The target is a bacterial thioredoxin family protein.

Target sequence: MSLAVIKFSSEECGICHKMSFYDKKVAEELGLEFIDVKMQDTTAYRKYRKILLTQYPDKSEMGWPTYIICNSPEGEFQIVGEVKGGHPKGEFRSRLQEVLDSTGNQN

Starting nanobody, numbered sequentially rather than by an antibody scheme: DVQLVESGGGVVQPGGSLRLSCVASGYTFSILFMGWYRQAPGKEREKVAHIYRAGITSYADSAKGRFTISRDESKNTVYLQMNSLRPEDTAAYYCRAYSSKLPKDYWGQGTLVTVSS

Structure prediction before any mutation:
């Protein structure tokens, strides 16, 4: 099973472009595989969006960028957490760290 | 500071098993994850497995189904159980800890695993 970040994005998204300067590197520093799913890559976009919405239909109204942290993105897809929108590099790292440090919410 | 001490390496035949251990000491509250990397002669160091503080695990494709990373929090120890070993698993295995406070890595000195007949 592999832990990954799926970035749902668009080539027309200025915030997505700005984030691309560091988002992959930050994810990889944290030991995450990085999958950039652009709307314009219709095969990948339909695949990952379909998998996501089958399990989590409330994600149908995601904005761009949206980062889904998941386990087994190609199989038993399991969302670990999410980061919505663009953020400065340090804040993006902190938000990813918080997702990874979540004990699965001990509530 | 975090200090990492690995053990459990050795020589085994193909199909054999080994269990690596990594004991962490020092200020460990800042550690987000620990993991195992390996480096074969003439190759780049590569990820084998990570275990995050929350208990989530992640594996390289080469390790899936054969290797299991686990943690004993009471002993500050991370294990790598390696089953069905192959000659291509021959490498120096390194324990890694990642500090969330200083985005910084800590590494052990390594333990050698040799898989040969």
């Amino acid at each position: 099973m592999s832990l990954a970040v799926i970035k749902f994005s668009s080539e027309e998204c200025g915030i997505c472009h700005k984030m691309s300067f560091y988002d992959k590197k930050v994810a990889e520093e944290l030991g995450l595989e990085f999958i950039d799913v652009k709307m314009q890559d219709t095969t990948a976009y339909r695949k990952y969006r379909k998998i996501l919405l089958t399990q989590y239909p409330d994600k149908s109204e995601m904005g761009w960028p949206t980062y889904i942290i998941c386990n087994s993105p190609e199989g038993e897809f399991q969302i670990v957490g999410e980061v919505k929108g663009g953020h400065p590099k340090g804040e993006f790292r902190s938000r990813l760290q918080e997702v990874l440090d979540s004990t699965g919410n001990q509530n | 500071d975090v200090q990492l001490v690995e053990s459990g390496g050795g020589v085994v035949q193909p199909g054999g098993s080994l269990r690596l251990s990594c004991v962490a000491s020092g200020y460990t509250f800042s550690i987000l994850f620990m993991g195992w990397y390996r480096q074969a002669p003439g190759k780049e160091r590569e990820k084998v497995a990570h275990i995050y503080r929350a208990g989530i695990t992640s594996y390289a494709d080469s390790a899936k189904g054969r290797f299991t990373i686990s943690r004993d929090e009471s002993k500050n120890t991370v294990y790598l159980q390696m089953n069905s070993l192959r000659p291509e698993d021959t490498a120096a295995y390194y324990c890694r800890a990642y500090s969330s406070k200083l985005p910084k890595d800590y590494w052990g000195q390594g333990t050698l695993v040799t898989v040969s007949s």

Every structure and every effect on binding described here is a computer prediction, not a measurement.

## Trial 1: R96L

Q: In the binder's CDR3, R96 hydrogen-bonds to the backbone of target E29. What does R96L do?

A: It gives a predicted loss, so the starting design stays. The variant cannot be placed reliably on the target. Leucine's side chain cannot donate a hydrogen bond, which probably costs the loop an anchor.

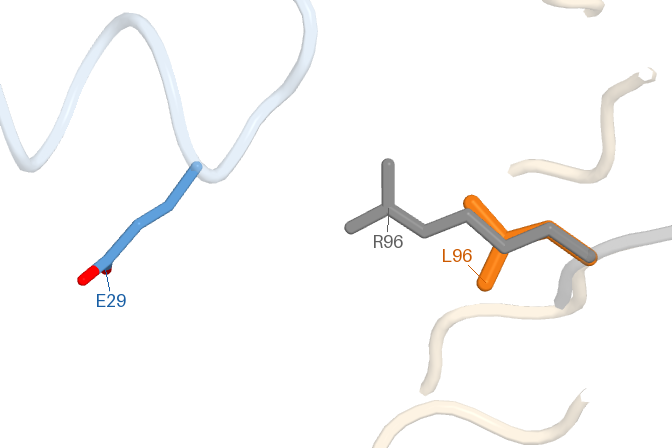
R96L laid onto the earlier design's pose near target E29, with the old side chain gray, the new one orange and target residues blue. Here and below, any dashes link polar atoms that lie close in one sampled model; a bond that most other predictions lack is treated as absent in the text.

## Trial 2: P103S

Q: Binder P103, also in CDR3, rests against R93 on a target helix. How does P103S fare?

A: The result is a predicted gain, and this becomes the best design so far. Serine only grazes target E29, R93 and Q97, but binder Y98 gains a hydrogen bond to target Q97. A small shift in the loop may be responsible.

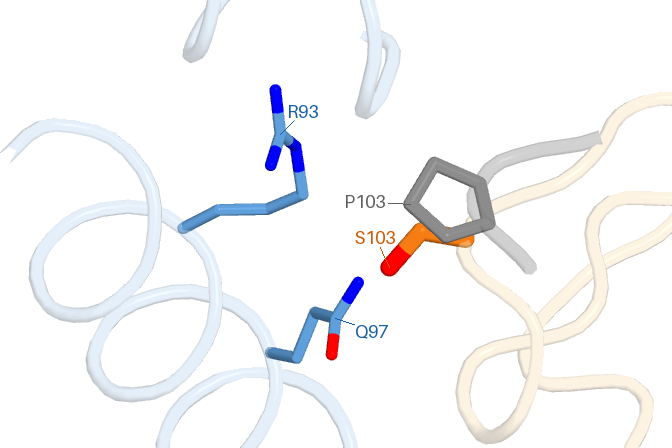
P103S with target R93 and Q97.

## Trial 3: Y98R

Q: Binder Y98 lies against target E29 and L30, besides bonding to Q97. What happens with Y98R?

A: A large predicted loss follows, and the substitution is dropped. No dependable binding position emerges. Although arginine could in principle pair with E29, a flexible, charged chain is probably a poor replacement for a flat ring against L30.

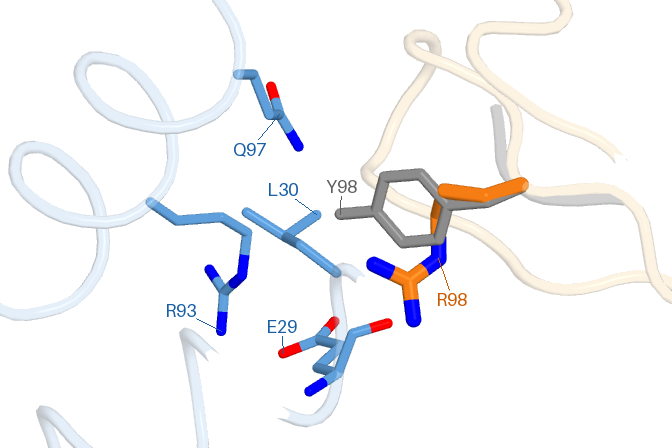
Y98R laid onto the earlier design's pose, with target E29, L30, R93 and Q97.

## Trial 4: R53Q

Q: In CDR2, binder R53 forms a salt bridge with target D101. What is the effect of R53Q?

A: This is a large predicted loss, so arginine stays. The modelled placement of the binder becomes uncertain. Glutamine is polar but neutral, suggesting that the charge pair helps hold the complex in position.

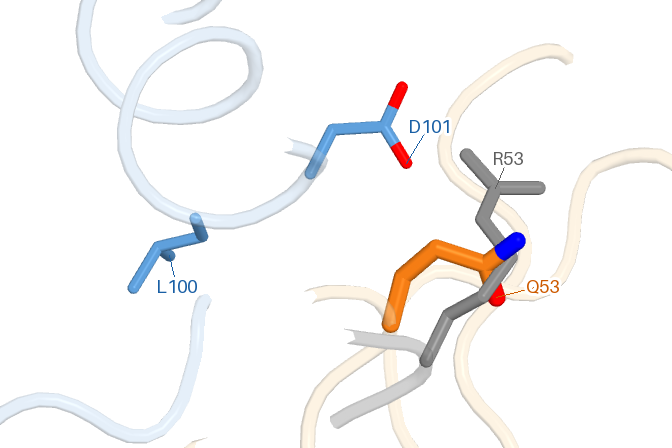
R53Q with target L100 and D101.

## Trial 5: H50L

Q: Binder H50 in CDR2 sits against G31 in a target loop. What comes of H50L?

A: It brings a predicted gain and is carried forward. Leucine keeps the G31 contact, and binder S58 picks up a hydrogen bond to the backbone of target L3. Leucine may fit the glycine's exposed backbone better than a polar ring does, letting the neighboring residues settle.

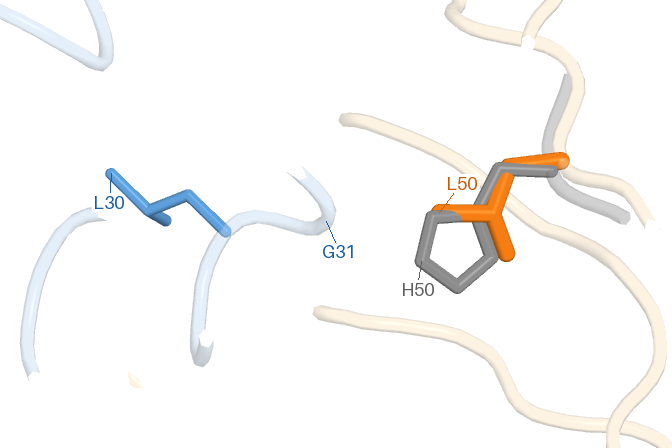
H50L with target L30 and G31.

## Trial 6: Y52K

Q: Binder Y52 in CDR2 touches target L3 and L100 and hydrogen-bonds to the backbone of target L30. How does Y52K compare?

A: Tyrosine is retained, because lysine produces a large predicted loss. The variant has no clearly defined place on the target. Tyrosine offers a ring for the leucines and a hydroxyl for the backbone, whereas lysine would probably push a charge into that greasy patch.

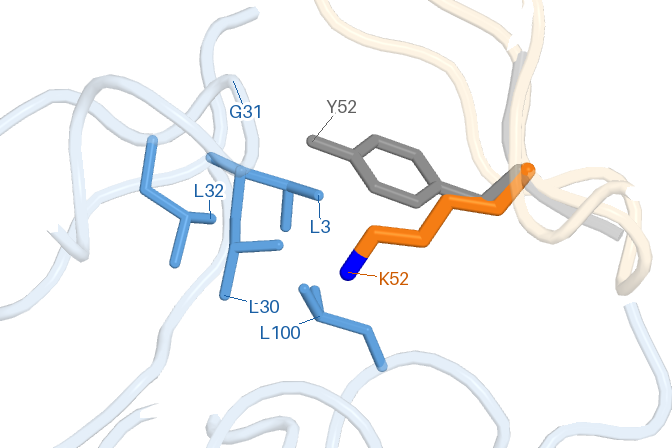
Y52K laid onto the earlier design's pose, with target L3, L30, G31, L32 and L100.

## Trial 7: I56L

Q: Binder I56 in CDR2 meets L3 and V80, both on target strands. What does I56L change?

A: A predicted gain makes this the best design so far. Leucine touches the same two residues, so the contacts alone do not explain it. Branching farther from the backbone may suit this hydrophobic surface better.

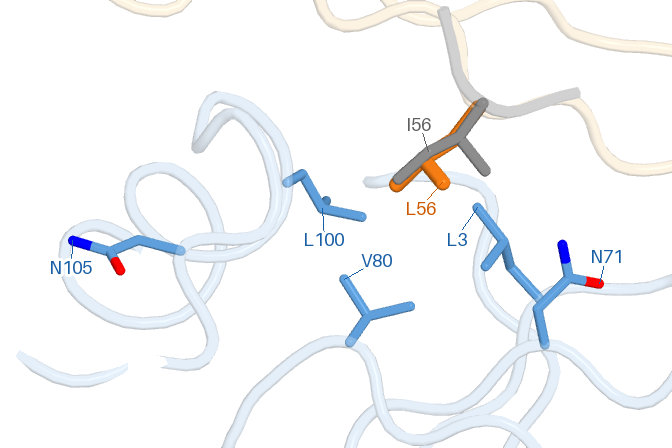
I56L with target L3, N71, V80, L100 and N105.

## Trial 8: A54L/L56V

Q: In the binder's CDR2, A54 rests on target D101, and L56 on target L3 and V80. What is the outcome of A54L/L56V?

A: The pair yields a predicted loss, and neither is kept. Binder L54 touches target S102 and T103 instead of D101, while binder V56 contacts target L3 and T103 but misses V80. Extra bulk at 54 or shorter reach at 56 could be responsible; the trial cannot separate them.

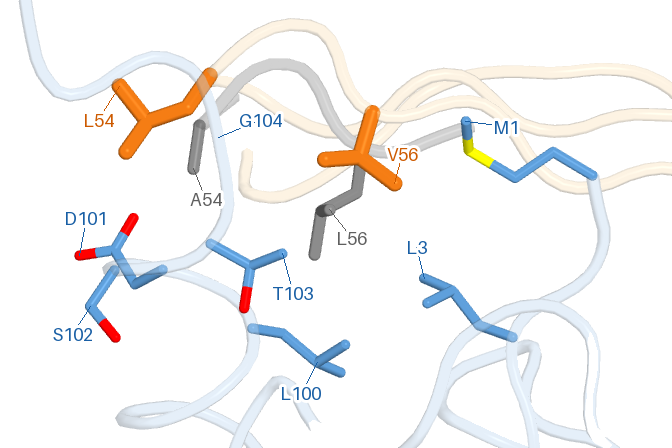
A54L/L56V with target residues including L3, L100, D101, S102 and T103.

## Trial 9: S99D/S103P

Q: In CDR3, binder S99 has no persistent target contact, and binder S103 only brushes target R93 and Q97. What does S99D/S103P do?

A: Together they give a predicted gain, and both join the best design so far, undoing P103S. Proline again lies against R93, while the aspartate makes no lasting contact. Since removing this proline helped earlier, its value may depend on the surrounding sequence. Neither substitution can be credited alone.

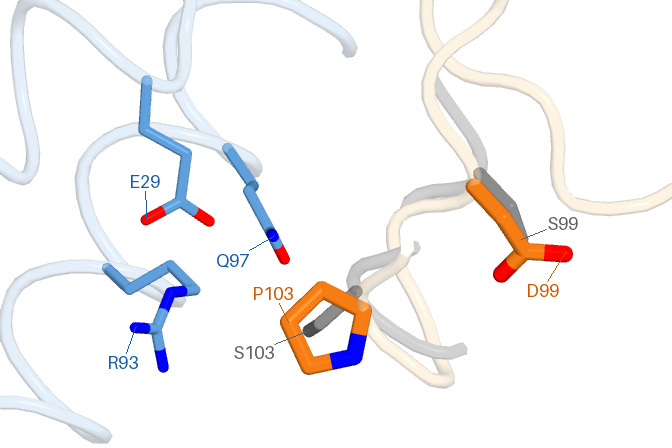
S99D/S103P with target E29, R93 and Q97.

## Trial 10: L50N/Y59F

Q: Binder L50 contacts target G31, and binder Y59 in CDR2 shares a backbone-to-backbone hydrogen bond with target M1. How does L50N/Y59F fare?

A: It ends in a predicted loss and is set aside. Binder N50 hydrogen-bonds to the G31 backbone, and binder F59 now touches target S2 and bonds to it through its own backbone. Binder L32 and Y52 gain contacts, but binder L56 leaves target L100, and binder S100 loses its backbone bond to target Q97. The new contacts apparently fail to repay the rearrangement, though either substitution could be the cause.

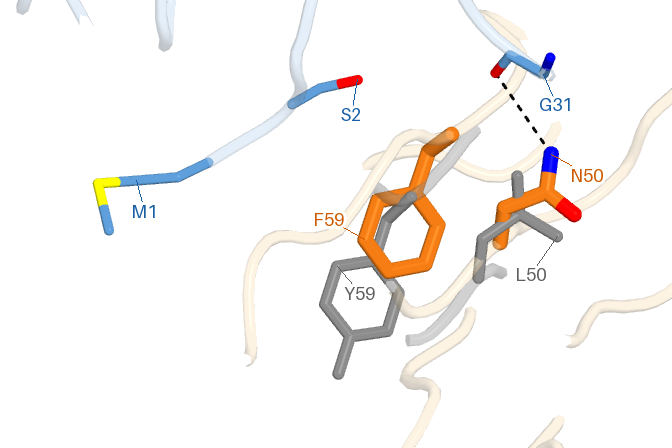
L50N/Y59F with target M1, S2 and G31.

## Trial 11: Y98M

Q: Binder Y98 now leans on target L30 and hydrogen-bonds to target Q97. What follows from Y98M?

A: The predicted loss is large, and tyrosine stays. Methionine touches target E29 in place of those partners. Binder L32 also parts from target D101, and binder S100 no longer rests against Q97. A flexible hydrophobic chain seems unable to replace the ring and its hydroxyl.

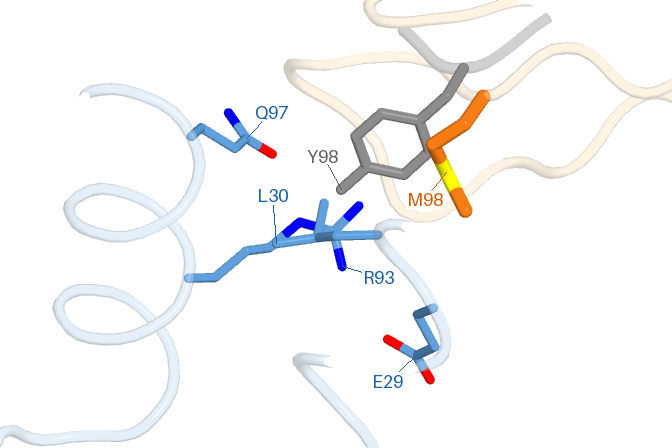
Y98M with target E29, L30, R93 and Q97.

## Trial 12: R53K

Q: Binder R53 still pairs with target D101. What happens when R53K keeps the positive charge?

A: There is a predicted loss, so the design is unchanged. Lysine hardly reaches D101, while binder A54 loses contact with D101 and binder L56 with target L100. Charge alone seems insufficient: arginine's length and broad, hydrogen-bonding tip probably matter too.

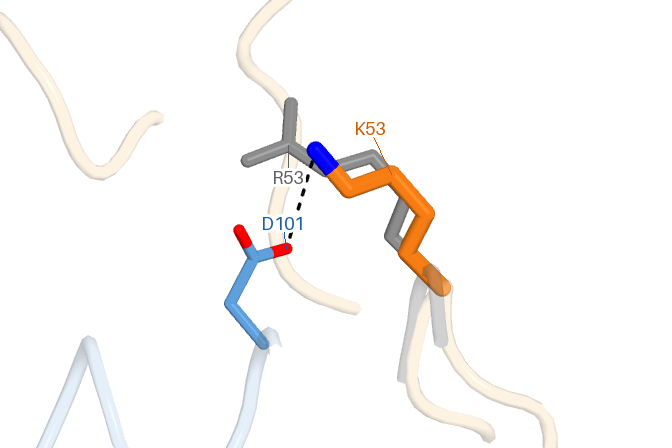
R53K with target D101.

## Trial 13: Y98F

Q: Y98F removes only the hydroxyl from the binder residue that touches target L30 and bonds to target Q97. What is the result?

A: It registers a predicted loss, milder than with methionine, and is not adopted. Phenylalanine lies against target E29 and L30, but neither it nor binder S100 bonds to Q97, and binder L32 leaves target D101. New hydrogen bonds from binder K47, Y52 and S58 do not compensate. Both ring and hydroxyl appear to contribute.

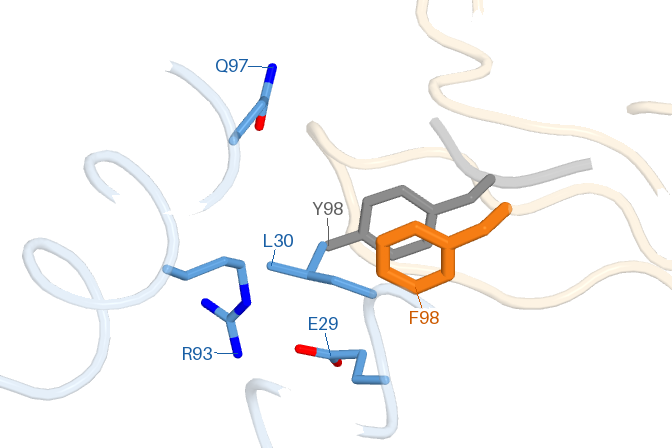
Y98F with target E29, L30, R93 and Q97.

## Trial 14: L32P

Q: Binder L32 in CDR1 lies along a target helix at Q97 and D101. What does L32P do?

A: Proline causes a large predicted loss and is discarded. It touches only Q97, and binder Y98 and S100 lose their hydrogen bonds to that residue. Binder S100 gains contact with target R93, but binder framework residue K47 loses a salt bridge with target E33. Proline's short reach and constrained backbone may disturb how the whole binder sits.

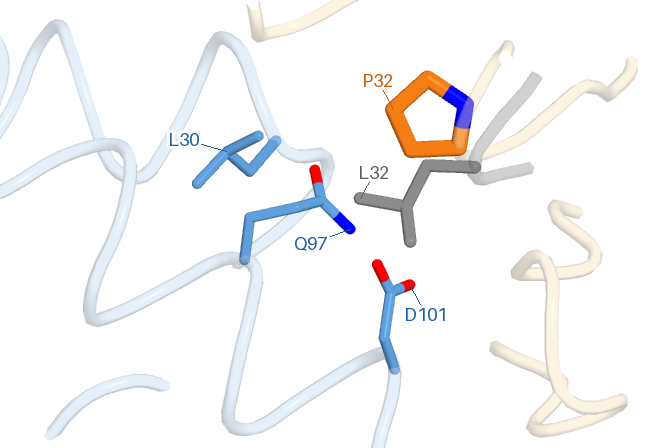
L32P with target L30, Q97 and D101.

## Trial 15: P103V

Q: Binder P103 sits against target R93. How does P103V compare?

A: Predicted binding is essentially unchanged, and proline remains. Valine makes the same contact, suggesting that proline's ring is not essential here.

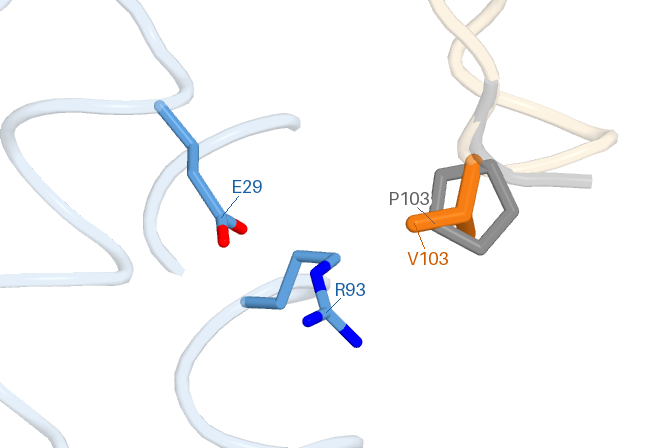
P103V with target E29 and R93.

## Trial 16: L50H

Q: Binder L50 rests on target G31. What happens when L50H restores the starting residue?

A: The reversal brings a large predicted loss, so leucine stays. Histidine still touches G31, but the salt bridge between binder K47 and target E33 disappears. As in trial 5, this position seems to influence how its neighbors meet the target.

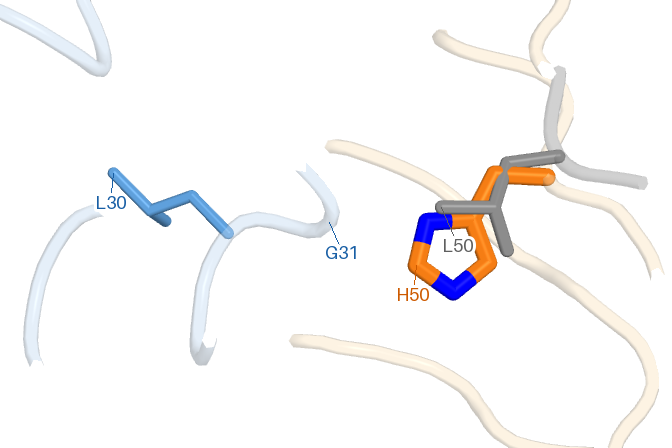
L50H with target L30 and G31.

## What the target wants

The best design overall comes from trial 9 and carries H50L/I56L/S99D. It shows a large predicted gain over the start, with a confidently modelled interface.

Its sequence: DVQLVESGGGVVQPGGSLRLSCVASGYTFSILFMGWYRQAPGKEREKVALIYRAGLTSYADSAKGRFTISRDESKNTVYLQMNSLRPEDTAAYYCRAYDSKLPKDYWGQGTLVTVSS

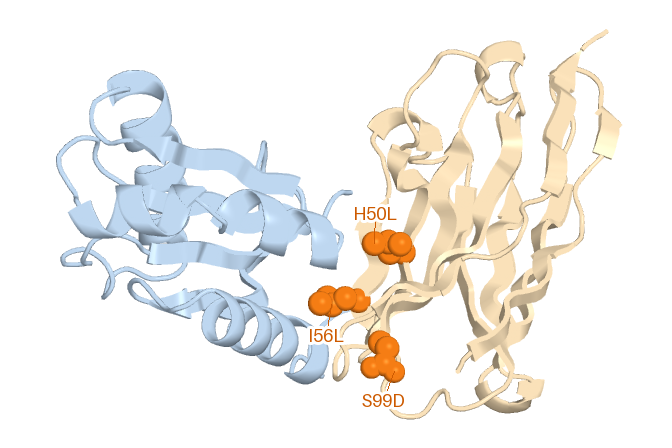
The whole final complex, with the target pale blue, the binder pale orange and side chains that differ from the start as orange spheres.

The predictions favor hydrophobic cover for target L3, V80 and L100, supplied by binder Y52 and L56, and leucine at binder position 50 against target G31. Along the target's helices, they favor binder R53 paired with D101, binder L32 spanning Q97 and D101, and binder R96 bonded to the E29 backbone. Binder position 98 does best with tyrosine, whose ring meets target L30 and whose hydroxyl can bond to target Q97. Binder position 103 is more tolerant, and the separate value of S99D is unknown.

The predictions disfavor lysine at binder position 52, glutamine or lysine at 53, leucine at 96, histidine at 50, proline at 32, and each replacement tried at 98. Even close chemical relatives can bring a predicted loss when they give up a specific hydrogen bond or salt bridge.